User: The target is ribonuclease P protein component 1 from a Euryarchaeota archaeon.

Target sequence: MSDIINLPWLSHEISITDSSDPGLIGISGKVINETRRTIEVRTRSSEIIIPKDIVTFTINSEREIVGSSVTQRPEDRIGRRYH

Starting nanobody sequence: QVQLQESGGGLVQAGGSLRLSCAASGSIVSINYMGWYRQAPGKQRELLASIFSGGYIYYADSVKDRFTISRDNAKNTVYLQINSLKPEDTAVYYCNSWRVEGGYDASNYWGQGTQVTVSS

The predicted pose of the binder on its target:
Amino acid sequence: MSDIINLPWLSHEISITDSSDPGLIGISGKVINETRRTIEVRTRSSEIIIPKDIVTFTINSEREIVGSSVTQRPEDRIGRRYH
Amino acid sequence: QVQLQESGGGLVQAGGSLRLSCAASGSIVSINYMGWYRQAPGKQRELLASIFSGGYIYYADSVKDRFTISRDNAKNTVYLQINSLKPEDTAVYYCNSWRVEGGYDASNYWGQGTQVTVSS
Repeated sequence: MSDIINLPWLSHEISITDSSDPGLIGISGKVINETRRTIEVRTRSSEIIIPKDIVTFTINSEREIVGSSVTQRPEDRIGRRYH
Repeated sequence: QVQLQESGGGLVQAGGSLRLSCAASGSIVSINYMGWYRQAPGKQRELLASIFSGGYIYYADSVKDRFTISRDNAKNTVYLQINSLKPEDTAVYYCNSWRVEGGYDASNYWGQGTQVTVSS
């Protein structure tokens, strides 16, 4: 099975599990866009854009992803293997 | 609720500079984020810069060497210094803020925008 970091995240559930900005911890919702350095999240009430490099997060409650290790465009991340 | 008021836009020649301001009022305690977007006619709204309550600053790659975001907490105001302006920077510039609600959700607030027009 492919690693979650090599799969599309769009429309999947994201949850912020750690951040250098503690106010971001616990935010969850659906991924509605991704750029090289950001993830856009639809929460219950809002759409917000979070920089990847200040958060640790999960997609669909799977393993934690350190956001600073995935600062590439989604087309460069999806289908790639990381070491 | 939070109210945001932008100011500082206007007409400027290419190569010029402007400082945009966004004053926040209302229930401003515990705001987690202040940011600047822009939208040109026929284009999607674009995030330019943001500042988080913990002090982290983000810049979009397209502007990181020309734009500077800063905050004056005593005035509840965030600034965007926009230098070396080009005609392509012509847009309505919007201030945005959001606050975490209940630990997992967020409330989002927008200003009405300020026009920046860059002539050649």

Every structure and outcome here is computed by a prediction model, and none is measured.

The first round is N108->I in the binder's CDR3, numbering sequentially along each chain. N108 hydrogen-bonds to the backbone of target E47. Is the variant a worse binder than the starting design, our baseline?

Expert: Yes, it is predicted to bind far worse. The model finds no reliable placement for it, so there are no new contacts to read. A purely hydrophobic side chain may be a poor neighbor for this polar stretch of target backbone.

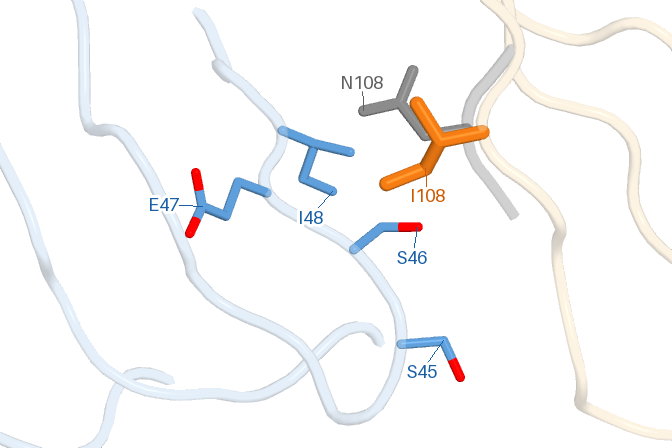
N108->I laid onto the baseline pose, with the old side chain gray, the new one orange and target S45, S46, E47 and I48 blue. Throughout, dashed lines are the polar contacts of just the one model drawn; the text follows the consensus of the predictions, so the two can differ.

User: Binder F52, in CDR2, rests against target L24 and P51. Give a verdict on F52->T: tighter, looser or the same?

Expert: Far looser, by the prediction, and the binding pose becomes uncertain. Threonine is probably too small and polar to cover the hydrophobic patch under the ring.

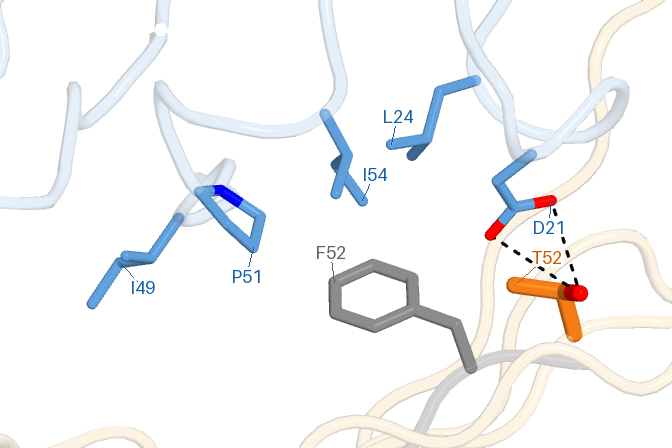
F52->T, with target D21, L24, I49, P51 and I54.

User: Binder Y56, also in CDR2, lies against target P51 and I54 and hydrogen-bonds to D53. I need a binder at least as good as the baseline. Does Y56->T clear that bar?

Expert: No, it is predicted to fall far short, with no dependable pose. Threonine keeps a hydroxyl, but likely lacks the reach and broad surface that let tyrosine serve both polar and nonpolar partners.

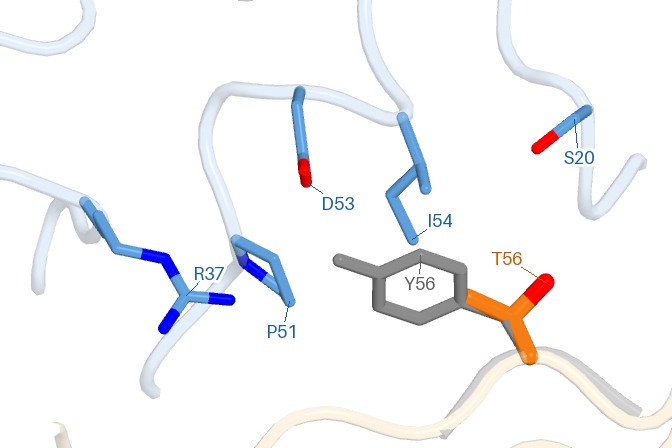
Y56->T laid onto the baseline pose, near target P51, D53 and I54.

User: In CDR3, D105 hydrogen-bonds to target T43 and S45 and to the backbone of R44 and S45, nestling against both. Could D105->Q cost the binder some grip?

Expert: Yes, the predicted grip loosens greatly, and the model cannot settle on a complex. This target loop seems suited to a short, negatively charged side chain, whereas glutamine is longer and neutral.

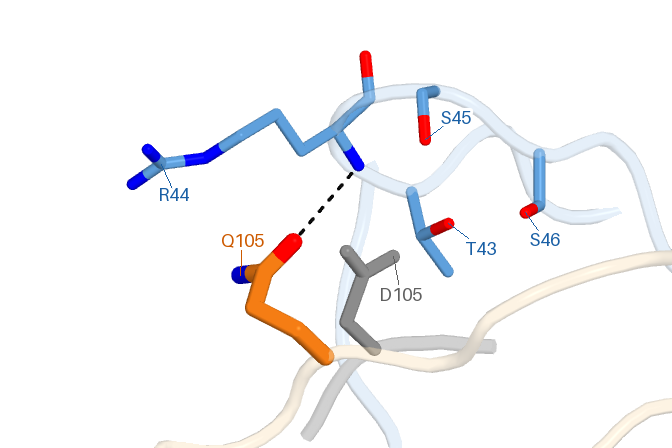
D105->Q, with target T43, R44, S45 and S46.

User: The backbone of G54, in CDR2, hydrogen-bonds to target D21. Is the binder worse than the baseline after G54->N?

Expert: Yes, it is expected to bind worse. Its pose is too uncertain to describe, but adding a side chain may crowd the turn or disfavor a backbone shape that glycine adopts easily.

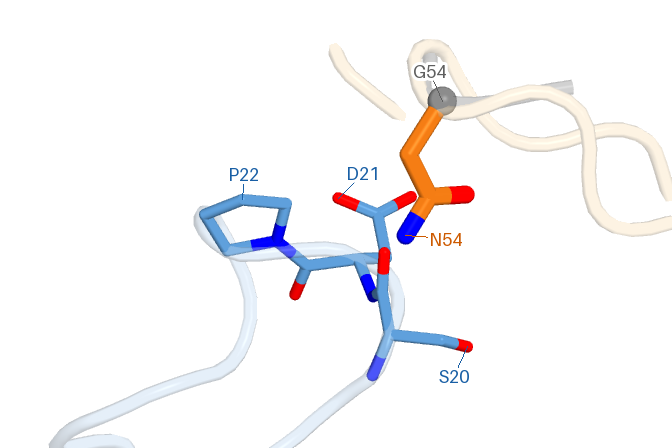
G54->N laid onto the baseline pose, near target S20, D21 and P22.

User: In CDR3, A106 touches target I48, and its backbone hydrogen-bonds to S46. Is binding tighter, looser or the same with A106->F?

Expert: About the same in the prediction, so the starting design remains the baseline. The ring contacts target I27, T43 and I48, but the bond to S46 goes. Nearby, binder G103 gains a backbone bond to target S28, and binder Y104 bonds to target E13 and touches G29. Meanwhile, binder D105 loses its hydrogen bonds to target T43 and R44, along with its packing against R44. The gains and losses plausibly cancel.

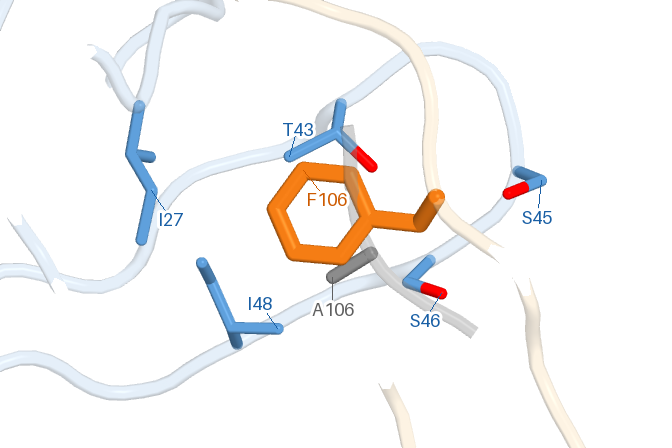
A106->F, with target I27, T43, S45, S46 and I48.

User: N32, in CDR1, only grazes target D21 and G23. Does N32->D at least match the baseline?

Expert: No, its computed binding falls far short, and no trustworthy pose emerges. Such faint contacts do not explain so large a loss, though the new negative charge might repel target D21.

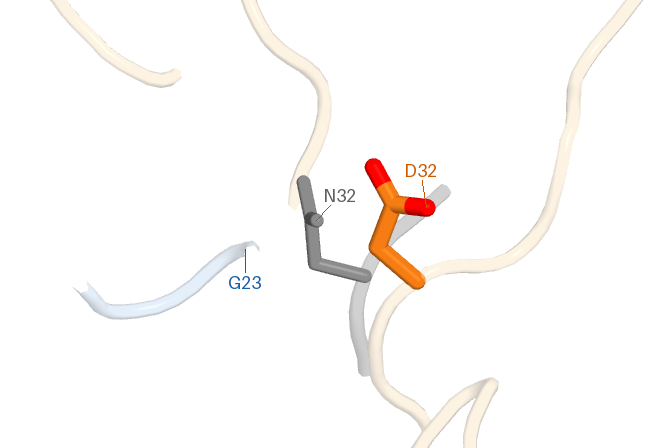
N32->D laid onto the baseline pose, near target G23.

User: This round returns to binder G54, with its backbone bond to target D21. Could G54->R weaken the grip?

Expert: Yes, the modelled grip loosens sharply, leaving no clear docking position. Arginine might look like a partner for target D21, but both it and asparagine do worse than glycine, suggesting that this turn has little tolerance for a side chain of their size.

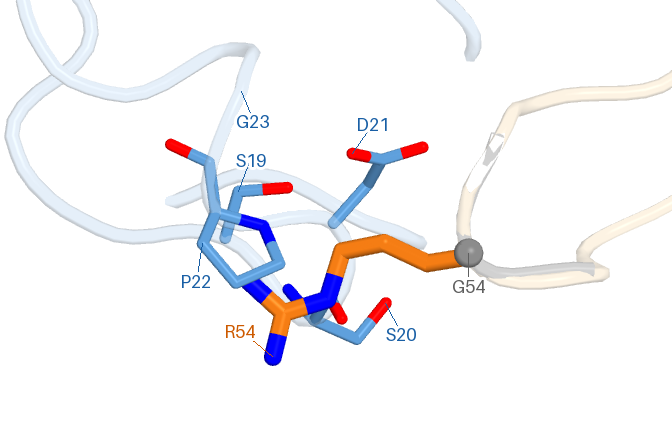
G54->R laid onto the baseline pose, near target S19 through G23.

User: Y104, in CDR3, only brushes target G26, I27, S28, T43 and R44. Does Y104->G make a worse binder than the baseline?

Expert: No, it is predicted to bind better, and it becomes the baseline. G104 forms a backbone-to-backbone hydrogen bond with target S28. Replacing a bulky, little-used ring with flexible glycine probably lets the loop approach that target strand.

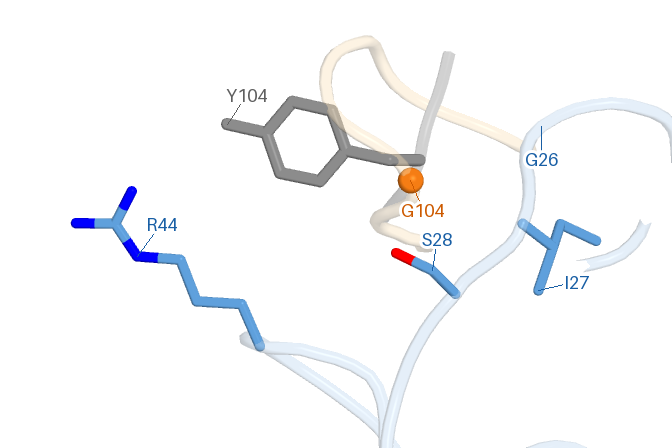
Y104->G, with target G26, I27, S28 and R44.

User: I31, in CDR1, has no lasting contact with the target. What is the verdict on I31->L: tighter, looser or the same?

Expert: Tighter, according to the model, so the change joins Y104->G in the baseline. L31 makes no consistent target contact either, although binder W98 now reaches target I50. Direct contacts do not explain the gain, which may come from a subtle shift in the neighboring loops.

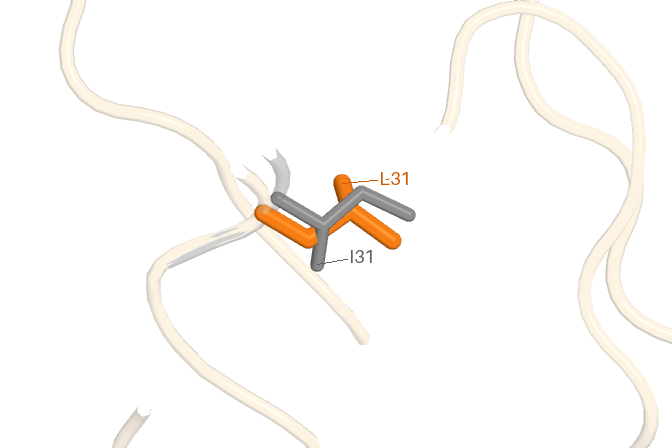
I31->L, with no target residue close enough to be drawn.

User: Binder N108 now touches target S46 as well as bonding to the E47 backbone. Is an N108->T variant at least as good as the baseline?

Expert: Yes, its predicted binding roughly matches, though the change is not carried forward. T108 keeps the contact with target S46 and loses the bond to E47. That bond therefore looks dispensable, and the contrast with isoleucine suggests that being small and polar matters more.

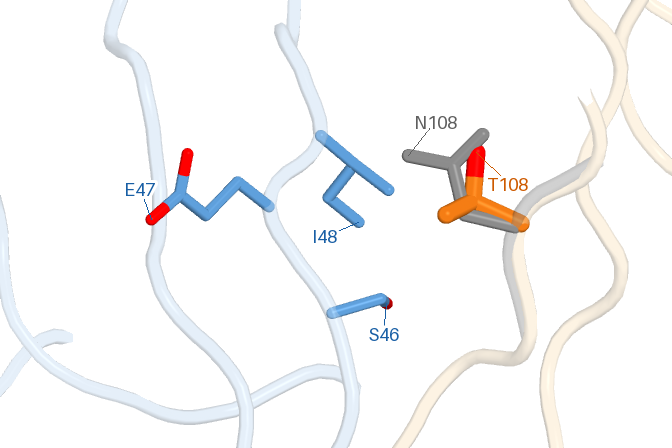
N108->T, with target S46, E47 and I48.

User: W98, in CDR3, presses against target L24, I27, I48 and I50. Could W98->Q cost the binder some of its hold?

Expert: Yes, the predicted hold is far weaker. Of those partners, Q98 keeps only I48. Binder V100 shifts from target I27 to G23, and binder F52 picks up target D21. Narrow, polar glutamine apparently cannot replace a broad ring system on this hydrophobic cluster.

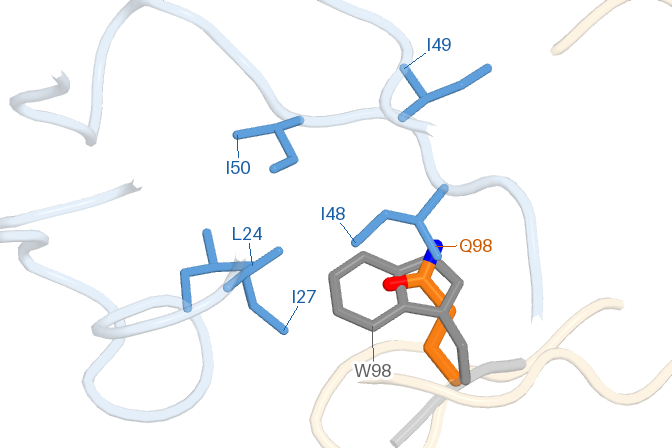
W98->Q, with target L24, I27, I48, I49 and I50.

User: Binder Y56 sits against target P51, D53 and I54 and hydrogen-bonds to D53. Is the binder worse after Y56->S?

Expert: Yes, the model has it binding worse. S56 still touches target I54 but now bonds to D21 through both side chain and backbone. Binder G55 also bonds to target D21, and binder F52 gains contact with D21 and I54. However, binder W98 loses target I50, and binder A106 loses a backbone bond to target T43. As with threonine, a small hydroxyl side chain seems unable to make up for the ring.

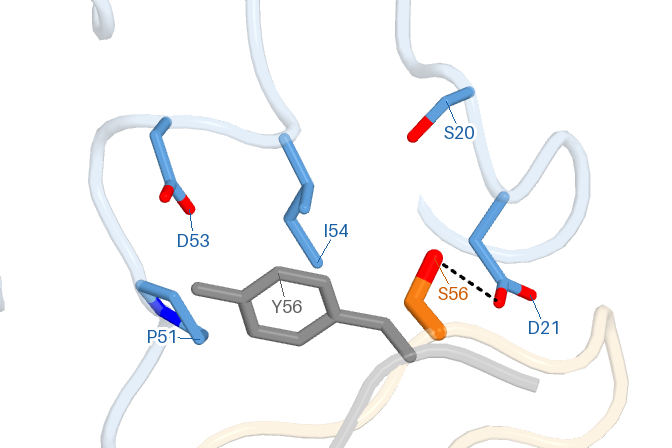
Y56->S, with target S20, D21, P51, D53 and I54.

User: Binder A106 touches target I48, with backbone hydrogen bonds to T43 and S46. Your verdict on A106->V: tighter, looser or the same?

Expert: Tighter in the prediction, and V106 enters the baseline. It fits against target I27, T43, S46 and I48, keeping the backbone bond to S46 but not to T43. Binder F52 gains target I54 and binder Y58 gains target P51, while binder W98 loses target I50. Valine likely fills this space better than alanine, without disturbing binder D105 as the larger phenylalanine does on an earlier baseline.

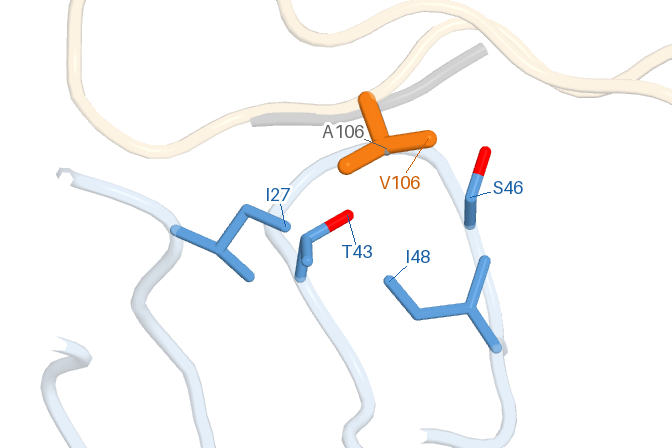
A106->V, with target I27, T43, S46 and I48.

User: Binder F52 now covers target L24, P51 and I54. Does F52->R meet the bar set by the baseline?

Expert: No, it is expected to fall far short, and its placement is unreliable. Arginine is large but would bring a charge onto a nonpolar patch. Together with the threonine result, this points to a need for hydrophobic bulk.

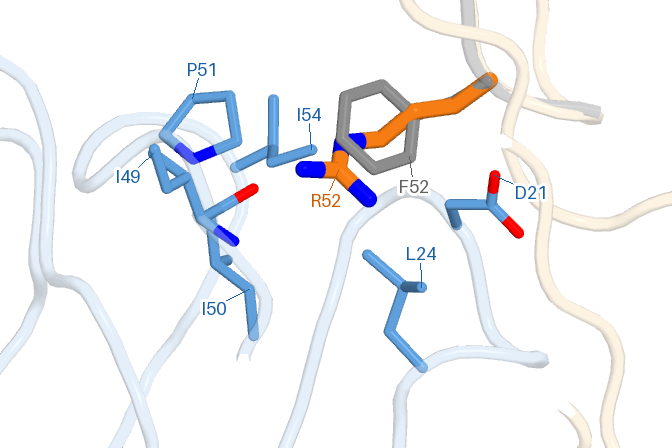
F52->R laid onto the baseline pose, near target L24, P51 and I54.

User: Binder N108 still touches target S46 and bonds to the E47 backbone. With V106 in place, could N108->T loosen the grip?

Expert: No, the computed grip stays about as before, and the baseline keeps N108. T108 touches target S46 and bonds to it through its own backbone, while the E47 bond disappears. Again, a compact polar residue seems sufficient.

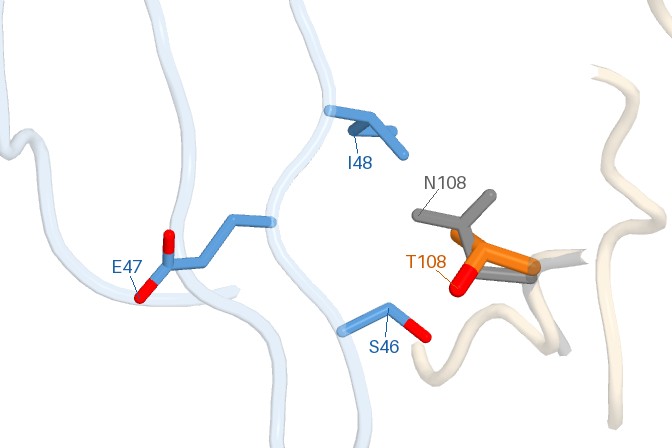
N108->T, shown beside target S46, E47 and I48.

User: Starting from those same N108 contacts with target S46 and E47, does N108->K make the binder worse than the baseline?

Expert: Yes, it is predicted to bind far worse, with no credible pose. Lysine might seem a match for target E47, but the existing bond is to that residue's backbone, not its acidic group. Across asparagine, threonine, isoleucine and lysine, the site appears to prefer small, polar and uncharged.

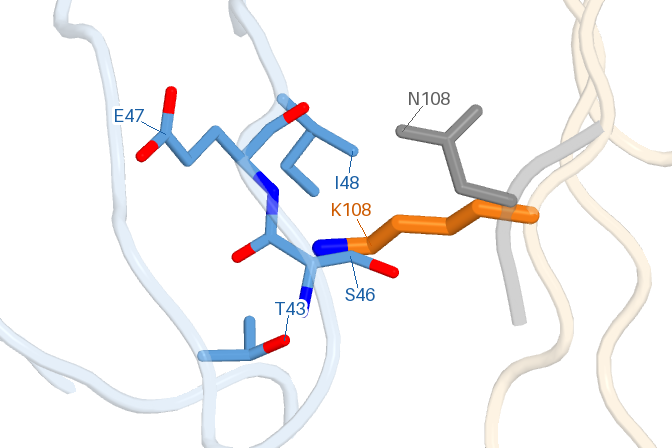
N108->K laid onto the baseline pose, near target T43, S46, E47 and I48.

User: Which design comes out best overall?

Expert: The one carrying I31->L/Y104->G/A106->V. It is predicted to bind far better than the start, with a confidently modelled interface.

Final sequence: QVQLQESGGGLVQAGGSLRLSCAASGSIVSLNYMGWYRQAPGKQRELLASIFSGGYIYYADSVKDRFTISRDNAKNTVYLQINSLKPEDTAVYYCNSWRVEGGGDVSNYWGQGTQVTVSS

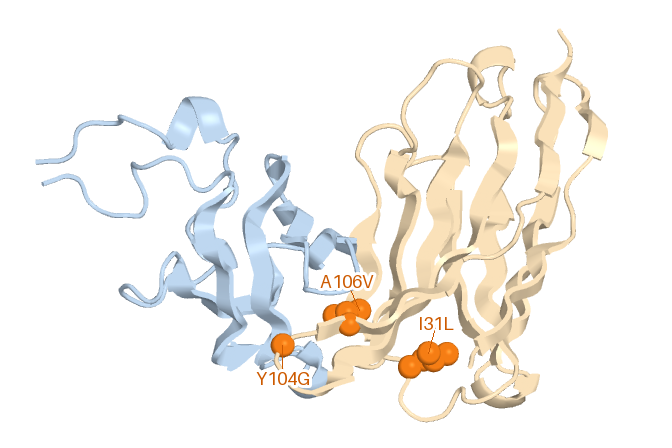
The whole final complex, with the target pale blue, the binder pale orange and the side chains that differ from the start as orange spheres.

User: What does this target want from a binder?

Expert: The predictions favor aromatic side chains over its hydrophobic patches: binder W98 on target L24, I27 and I48, binder F52 on target L24, P51 and I54, and binder Y56 on target P51 and I54, with a hydrogen bond to D53. Binder Y37, L47, Y58, Y59, D61 and V100 also make contacts, but their preferences are untested.

Along the binder's CDR3, they favor a close fit: glycine at 104 to meet the target S28 backbone, aspartate at 105 for the target's T43 to S45 loop, a modest hydrophobic residue such as valine at 106, and asparagine or threonine at 108. Elsewhere in the binder they prefer glycine at 54 and, for less clear reasons, leucine at 31.

They argue against swapping those three aromatics for polar or charged residues, replacing G54 or D105 with something longer, putting aspartate at 32, or placing isoleucine or lysine at 108. An opposite charge nearby on the target is not reason enough to add a charged side chain.